# Mutating a minibinder against a cyanobacterial LysR regulator

A phenylalanine near the start of the target chain marked this site, with side chains from two binder helices gathered around it. The target was a LysR family transcriptional regulator from Cyanophyceae, possibly a single domain of it, and the binder had 77 residues.

Target sequence: MILEEEFVVKCVKQVPVDALLPDTHRLANQPSINLMELAAEKFIGMSEETFPGRNDRIRDTCHKAGFRPNLHLFADSHASMIALVAAGQGVAVMPREAEALPHPKVVFMPLHHPIYYARSTAVWRKETPAQSLDKFREIIFESNRIF

Starting binder: SLTLEEAEELLNELFDKYPDKVDAVIVHTFVDPDEELTKEEYLIQAGRIVLAYKRAVAAGKKPDMSEYFGVPDANLQ

Co-folded model of the target and the binder:
């Protein structure tokens, strides 16, 4: 390609997506589930102001699985989303790394057929001081702790 | 919806305004194993993040950017 491209786009992190279920949920004791098994559930989304585009990705993922999710509440942080699941207000999907915020009443349920991934992709200008992949990966790991 | 040109303008404006504080815009997506987004799609999504940030600041808010901008001093403590 010609050197007229101004921006670099690079995937810097990819982790599995889990479903979050209250520990009393009928599926909570399964080793893993298919996302379609949650089609009738109330879903908790993310505030569009804080997490732009996240709800569209949740909807698209569920649509590919064969259903339209009922997004009825919107959390403004990962911690508050976990608390809403713990309170029985619905189910959610989150990157597995959110297990760093455990709650005794919440189960992080592996998804299968297929496994879904939360991907973090860095976009930067070619002439920035931080052009090395190692530097960007260090910045992402150290500064982006909450999923 | 943003065009690619609008997204690139938003990205350039952000990087010009914060040259020492923002190293990258971080786009977070959910994908299945067969999904591949194009460079154009990532740039447009990055532009949407910048636009949401600008709107929050214009509304007098202090949005938390640690998930969206590669900032060396985003609070890890």
């Amino acid at each position: 390609m010609i050197l007229e491209e101004e921006f670099v786009v690079k995937c810097v992190k990819q982790v599995p997506v889990d479903a979050l279920l209250p520990d009393t949920h009928r599926l909570a004791n399964q080793p893993s589930i298919n996302l379609m098994e949650l089609a009738a559930e109330k879903f908790i989304g993310m505030s569009e102001e804080t997490f732009p585009g996240r709800n569209d990705r949740i909807r698209d993922t569920c649509h590919k699985a064969g259903f339209r999710p009922n997004l009825h509440l919107f959390a403004d942080s990962h911690a508050s989303m976990i608390a809403l699941v713990a309170a029985g207000q619905g189910v959610a999907v989150m990157p597995r790394e959110a297990e760093a915020l455990p709650h005794p009443k919440v189960v992080f349920m592996p998804l299968h057929h297929p496994i879904y991934y939360a991907r973090s992709t860095a976009v930067w200008r070619k002439e920035t001081p931080a052009q090395s992949l190692d530097k960007f990966r260090e910045i992402i790991f150290e500064s982006n702790r909450i999923f | 919806s943003l065009t690619l040109e609008e997204a690139e303008e938003l990205l350039n404006e952000l990087f010009d305004k914060y040259p020492d504080k923002v190293d990258a815009v971080i786009v977070h997506t959910f994908v299945d194993p067969d999904e591949e987004l194009t460079k154009e799609e990532y740039l447009i999504q990055a532009g949407r993040i910048v636009l949401a940030y600008k709107r929050a600041v214009a509304a007098g808010k202090k949005p938390d950017m640690s998930e969206y901008f590669g900032v060396p001093d985003a609070n890890l403590q």

That phenylalanine was target Phe7. Beside it, binder residues 25 to 31 formed a strand paired with the target strand from Tyr117 to Val123. All structures were computer models, and effects on binding were predicted from them, never measured. A script chose the mutations, always in the binder, and each mutant was built on and compared with the running best, initially the starting design.

## Mutant 1

p.Leu11Ile + p.Phe15Leu + p.Val71Leu. Leu11 and Phe15, in the first helix, both touched target Phe7, and Phe15 also reached Trp124 and Arg125. Loop residue Val71 had no lasting contact. The set was predicted to be tolerated, with no real gain, and was not kept. Ile11 still met Phe7, Leu15 retained only Arg125, and Leu71 stayed clear, suggesting that an aromatic ring at 15 was dispensable.

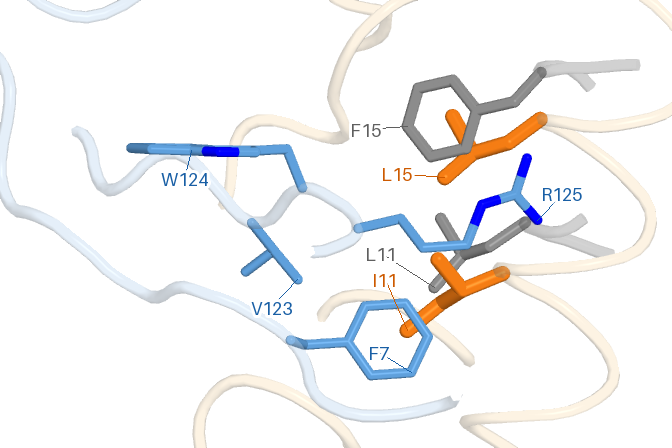
p.Phe15Leu and p.Leu11Ile, with old side chains gray, new ones orange, and target Phe7, Val123, Trp124 and Arg125 blue. These views use one predicted model apiece and draw its polar contacts as dashes; the discussion ignores those that don't recur across predictions.

## Mutant 2

p.Glu8Leu + p.Thr29Ile. Glu8, in the first helix, lay against target Phe7, while strand residue Thr29 made backbone hydrogen bonds with target Arg119. This mutant was predicted to bind more tightly and became the running best. Leu8 spread across target Ile2, Leu3, Glu4 and Phe7, and binder Glu9 and Asn12 now reached Ile2. Ile29 kept the pairing and added contact with target Arg57. Leucine probably suited the largely oily patch better than a carboxylate, though either mutation could have contributed.

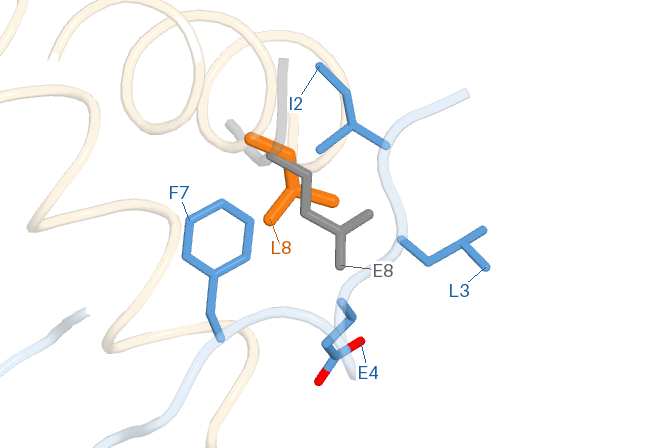
p.Glu8Leu with target Ile2, Leu3, Glu4 and Phe7.

## Mutant 3

p.Leu8Val + p.Ile29Thr. Leu8 covered the target's N-terminal patch, and Ile29 rested on target Arg57. The pair ranked lower. Val8 reached only Phe7, and Thr29 kept its backbone pairing but lost Arg57. The contacts just gained had largely disappeared, suggesting that nonpolar reach mattered at one or both positions.

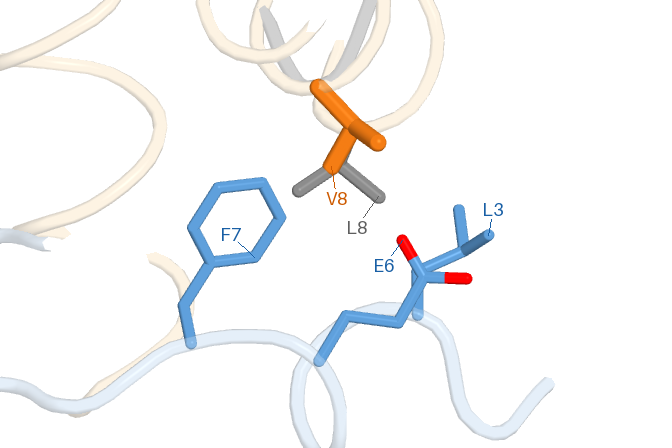
p.Leu8Val near target Leu3, Glu6 and Phe7, with the old binder overlaid on the new pose.

## Mutant 4

p.Leu11Ile + p.Ala24Asp + p.Lys39Ser. Leu11 touched target Phe7, and loop residue Ala24 grazed target Ala122 to Trp124. Lys39, in the second helix, hydrogen-bonded to the backbone of target Glu4 and Phe7 and lay against Val9. Predicted binding was much weaker. Ile11 and Asp24 kept similar contacts, but Ser39 held only Val9, and the first helix lost target Ile2. Serine was probably too short to anchor the target's N-terminal segment, although a charge at 24 may also have hurt.

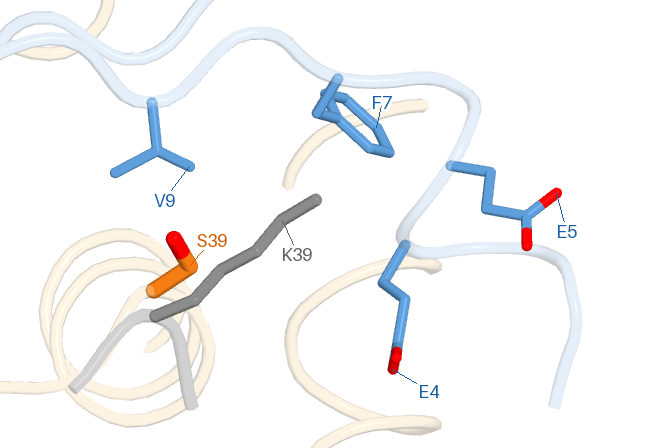
p.Lys39Ser with target Glu4, Glu5, Phe7 and Val9.

## Mutant 5

p.Leu11Lys + p.Phe15Val + p.Tyr42Phe. Leu11 and Phe15 flanked target Phe7. Tyr42, in the second helix, touched target Val9 and Thr121 and hydrogen-bonded to Arg119. The calculation strongly disfavored this mutant. It could not be placed reliably on the target, so new contacts were unreadable. A charge beside Phe7, a smaller residue at 15 and the missing hydroxyl at 42 were all plausible causes.

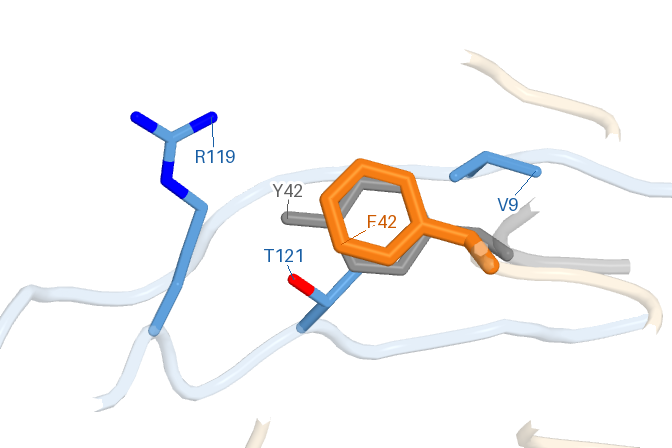
p.Tyr42Phe with target Val9, Arg119 and Thr121.

## Mutant 6

p.Glu9Gln + p.Asp23Val + p.Val27Pro. Glu9 touched target Ile2, loop residue Asp23 brushed target Trp124, and Val27 paired through its backbone with target Thr121. The mutant ranked lower. Gln9 kept Ile2, but the pose shifted: Val23 replaced binder Val25 opposite target Val123, and Pro27 lay against target Ala118. Proline has no backbone NH to donate, which probably forced the strand out of register.

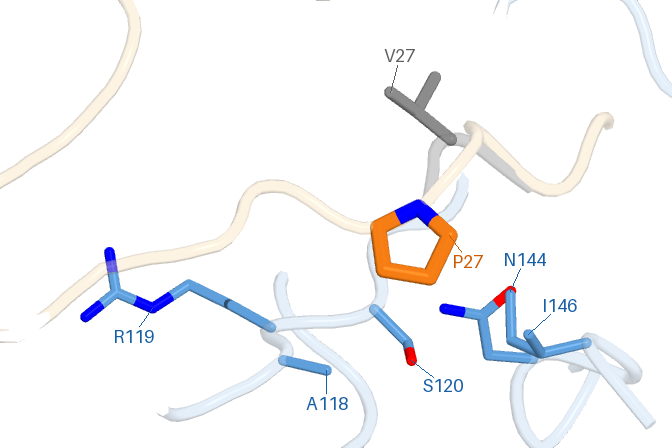
p.Val27Pro near target Ala118, Arg119 and Ser120, with the old binder overlaid on the new pose.

## Mutant 7

p.Asn12Val + p.Val31Ala + p.Arg48Ala. Asn12 touched target Ile2 and hydrogen-bonded to Arg125. Val31 paired with target Tyr117 and leaned on it and Arg119, while Arg48, in the second helix, skimmed the region around target Pro52. The combination was predicted to be damaging. Val12 touched Ile2, Phe7 and Arg125 without hydrogen bonds, Ala31 kept only its pairing, and Ala48 met Pro52. The added nonpolar contacts apparently did not repay the losses at 12 and 31.

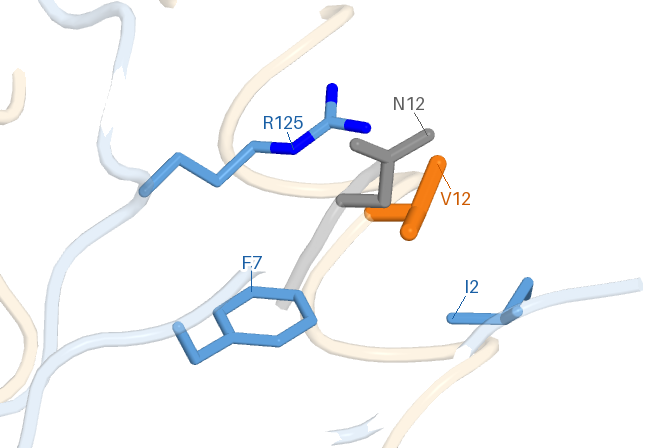
p.Asn12Val with target Ile2, Phe7 and Arg125.

## Mutant 8

p.Phe15Tyr + p.Glu67Asp. Phe15 contacted target Phe7, Trp124 and Arg125, and loop residue Glu67 just reached target Thr50. The ranking hardly moved, and the running best stood. Tyr15 kept Trp124 and Arg125, while Asp67 had no lasting contact. As in mutant 1, contact between position 15 and Phe7 seemed expendable.

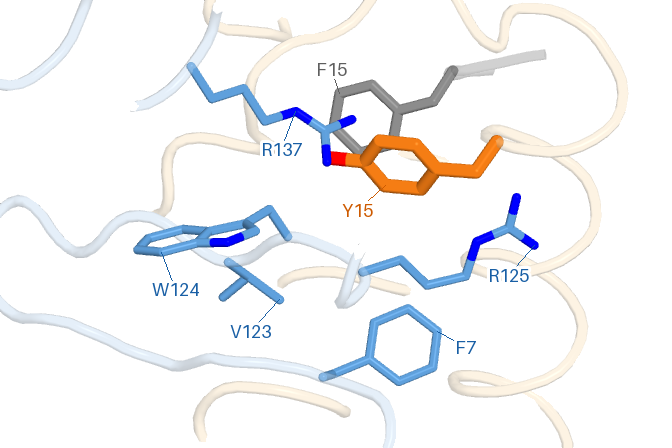
p.Phe15Tyr with target Phe7, Trp124 and Arg125.

## Mutant 9

p.Leu8Phe + p.Phe15His + p.Val25Pro. Leu8 covered the target's N-terminal patch, Phe15 touched target Phe7, Trp124 and Arg125, and Val25 paired with target Val123. This mutant ranked far lower. The pose shifted, Phe8 lost Ile2, His15 lost Phe7, and Pro25 made no lasting contact. Proline breaking the strand pairing was the likeliest cause, though it was not tested alone.

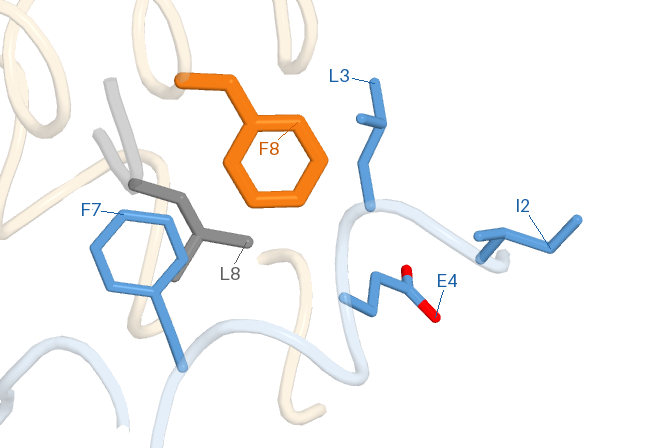
p.Leu8Phe with target Ile2, Leu3, Glu4 and Phe7.

## Mutant 10

p.Ile29Phe + p.Lys39Gly. Ile29 touched target Arg57 and paired with Arg119, and Lys39 bonded to the backbone of target Glu4 and Phe7. The mutant was predicted to bind more weakly. Phe29 preserved its contacts, whereas Gly39 only grazed target Val9, and binder Leu8 lost Ile2 and Glu4. As in mutant 4, removing the lysine appeared to loosen the target's N-terminal segment.

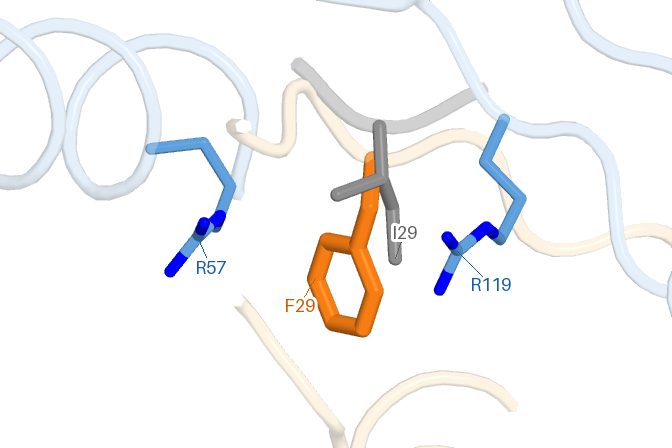
p.Ile29Phe with target Arg57 and Arg119.

## Mutant 11

p.Ala24Ser + p.Glu35Met + p.Glu36Ala. Among these loop residues, Ala24 grazed the target strand, Glu35 formed salt bridges with target Arg57 and Lys64, and Glu36 had no lasting partner. The calculation disfavored the set. Contacts at 24 and 36 were unchanged, but Met35 merely brushed the basic pair. Losing the complementary charge was the likely cost.

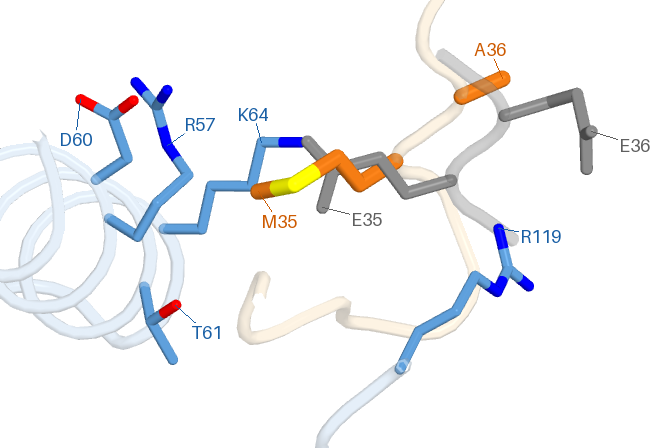
p.Glu35Met and p.Glu36Ala with target Arg57, Lys64 and Arg119.

## Mutant 12

p.Leu8Met + p.Leu11Ile + p.Tyr42Glu. Both leucines met target Phe7, with Leu8 also covering Ile2 to Glu4. Tyr42 touched target Val9 and Thr121 and bonded to Arg119. Weaker binding was predicted. Ile11 kept Phe7, and Glu42 gained a salt bridge to Arg119 and a hydrogen bond to Thr121, but Met8 held only Leu3 and Phe7. The new polar bonds may not have offset thinner N-terminal coverage or the cost of a charge beside Val9.

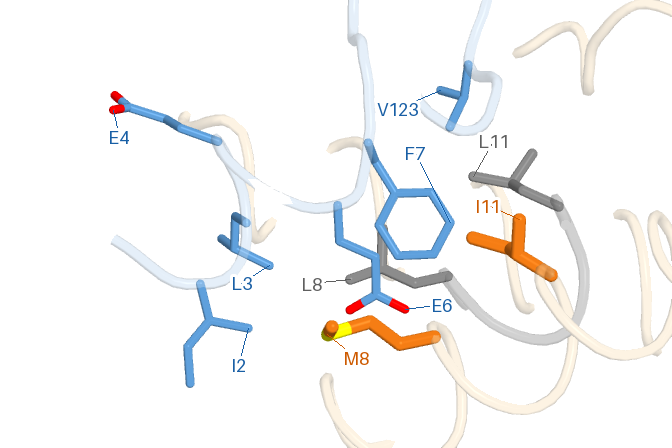
p.Leu8Met and p.Leu11Ile with target Ile2, Leu3, Glu4 and Phe7.

## Mutant 13

p.Asp23Pro + p.Tyr53Ala + p.Tyr68His. Loop residues Asp23 and Tyr68 made only glancing contacts, the first with target Trp124 and the second with target Glu49 and Thr50. Tyr53, in the second helix, had no lasting partner. The set was predicted to be advantageous and became the running best.

Pro23 settled against target Ser132, Leu133 and Phe136, and binder Ala24 and Ile26 also reached Phe136. His68 hydrogen-bonded to the backbone of target Thr50 and touched Phe51, while Ala53 stayed clear. Lying outside the paired strand, this proline could plausibly cover a nonpolar helix face without breaking backbone bonds, but its share of the gain was not isolated.

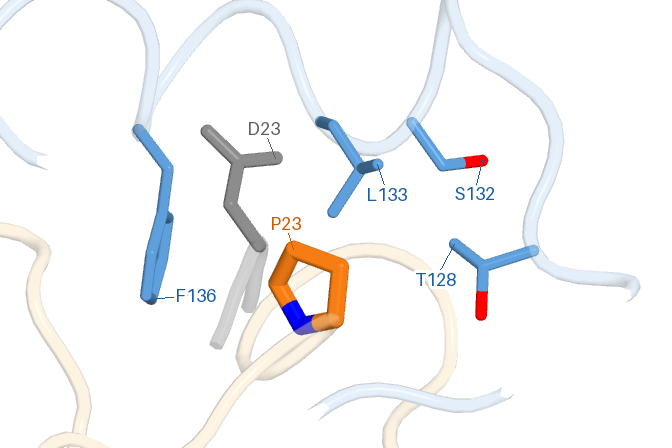
p.Asp23Pro with target Ser132, Leu133 and Phe136.

## Mutant 14

p.Leu11Phe + p.Ala24Leu + p.His28Leu. Leu11 touched target Phe7, Ala24 touched target Phe136, and strand residue His28 made hydrogen bonds with target Ser120 and Arg54. The result ranked lower. Phe11 added target Val123 and Leu24 added Ile140, although binder Ile26 lost Phe136. Leu28 traded the hydrogen bonds for contact with target Pro95 and Ala118, hinting that this spot needed a polar partner.

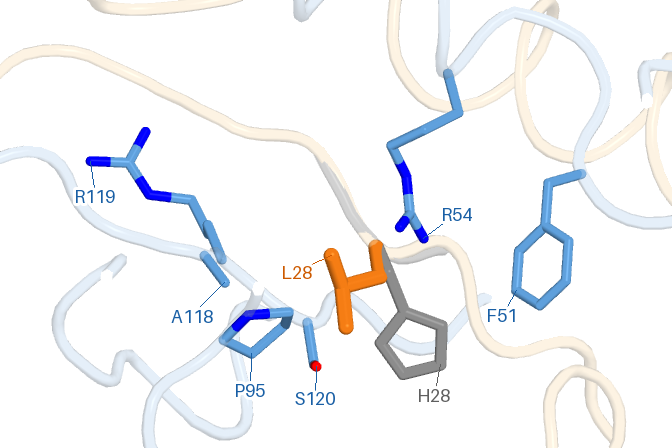
p.His28Leu with target Arg54, Pro95, Ala118 and Ser120.

## Mutant 15

p.Phe30Lys + p.Glu67Asp. Strand residue Phe30 filled a pocket of target Val17, Arg54, Ile58, Val93, Pro95 and Ala118, and Glu67 now lay against target Phe51. The pair was predicted to be severely damaging. Lys30 left the pocket, only skimming target Arg57, Thr61 and Tyr117, and Asp67 lost Phe51. Since Asp67 had been tolerated on an earlier background, the likelier cause was a positive charge at an oily, arginine-flanked pocket.

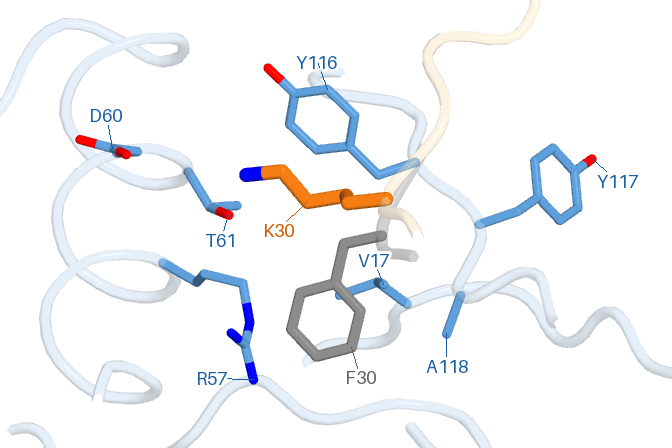
p.Phe30Lys with target Val17, Arg57, Thr61 and Tyr117.

## Mutant 16

p.Glu9Asp + p.Val25Ala + p.Phe30Ala. Glu9 touched target Ile2, Val25 paired with target Val123, and Phe30 occupied its pocket. Predicted binding weakened. Asp9 lost Ile2, Ala25 stayed paired, and Ala30 kept only a backbone hydrogen bond to target Arg57. The empty pocket probably mattered most, and the milder drop than in mutant 15 was consistent with alanine adding no unwelcome charge.

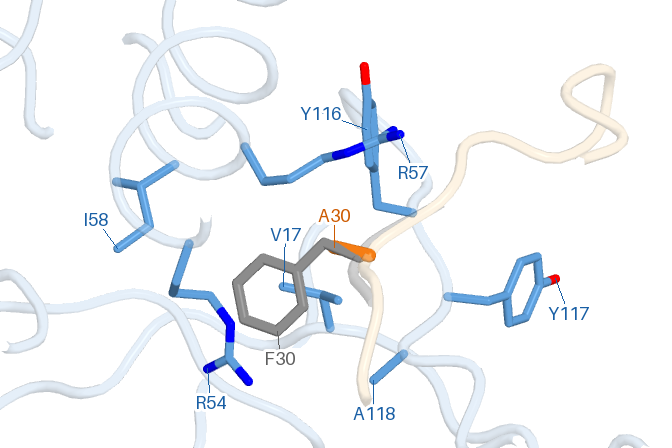
p.Phe30Ala with target Val17, Arg54, Ile58 and Ala118.

## Mutant 17

p.Leu4Ile + p.Glu67Ala. Leu4, in the first helix, touched target Glu4, and Glu67 touched target Phe51. The calculation had no clear preference, so neither mutation was kept. Ile4 only brushed Glu4, while Ala67 met target Phe147 instead. Both positions appeared to be peripheral.

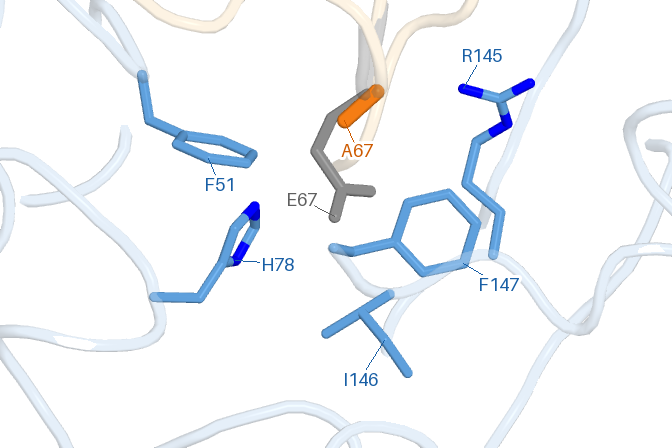
p.Glu67Ala with target Phe51 and Phe147.

## Mutant 18

p.Asp16Phe + p.Pro19Leu + p.Ile29Tyr. Asp16, in the first helix, formed a salt bridge with target Arg125. Loop residue Pro19 grazed target Ser132, and Ile29 touched target Arg57. This mutant was disfavored by the calculation. Phe16 found no lasting partner, Leu19 brushed target Thr128, and Tyr29 kept the isoleucine's contacts. The lost salt bridge offered the simplest explanation.

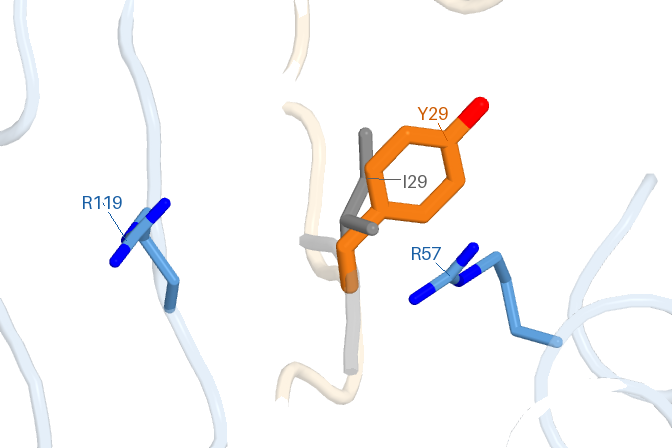
p.Ile29Tyr with target Arg57 and Arg119.

## Mutant 19

p.Glu9Lys + p.Ala24Val + p.Ile29Thr. The original residues touched target Ile2, Phe136 and Arg57, respectively. The mutant ranked lower. Lys9 kept Ile2, Val24 added target Ala122, and Thr29 hydrogen-bonded to Arg57 instead of resting against it. Some neighboring bonds were also lost, but the contacts did not clearly explain the drop.

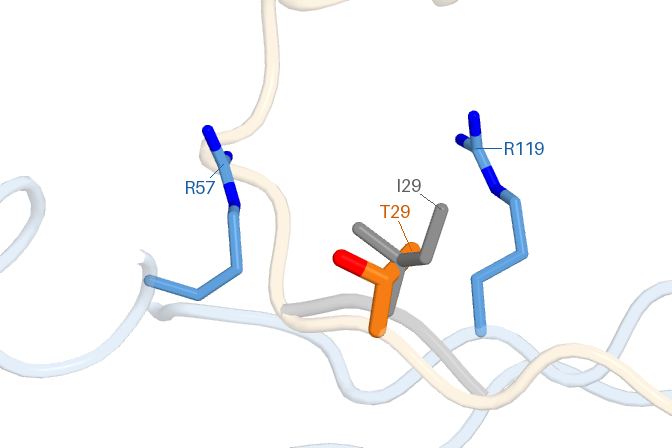
p.Ile29Thr with target Arg57 and Arg119.

## The best design and what the target wants

Mutant 13 was the overall best, carrying p.Glu8Leu + p.Asp23Pro + p.Thr29Ile + p.Tyr53Ala + p.Tyr68His. It ranked far higher than the start, with a confidently modelled interface.

Final binder: SLTLEEALELLNELFDKYPDKVPAVIVHIFVDPDEELTKEEYLIQAGRIVLAAKRAVAAGKKPDMSEHFGVPDANLQ

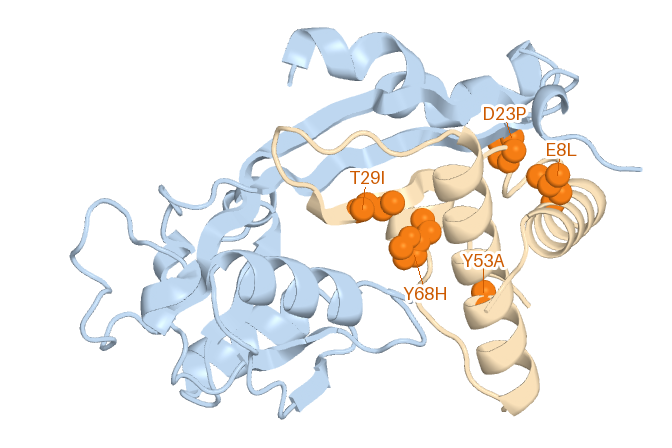
The final complex, with the target pale blue, the binder pale orange and side chains differing from the start as orange spheres.

Mutations always came in groups, so preferences at single positions remained inferences. The predictions favored an unbroken binder strand from 25 to 31, with Phe30 in the target's nonpolar pocket, His28 bonding to target Ser120 and Ile29 against target Arg57. Around target Phe7, they favored leucine at 8, a nonpolar residue at 11 and Lys39 reaching the target backbone, with Tyr42 against target Val9.

At the edges, the favored designs placed Asn12 and Asp16 at target Arg125, Glu35 at target Arg57, Pro23 against target Phe136 and His68 by target Thr50 and Phe51. Binder positions 4, 15, 67 and 71 accepted some change. The predictions argued against proline within the paired strand, a charged or tiny residue at 30, short side chains at 8 or 39, and trading the polar partners at 12, 16, 28 or 35 for nonpolar ones.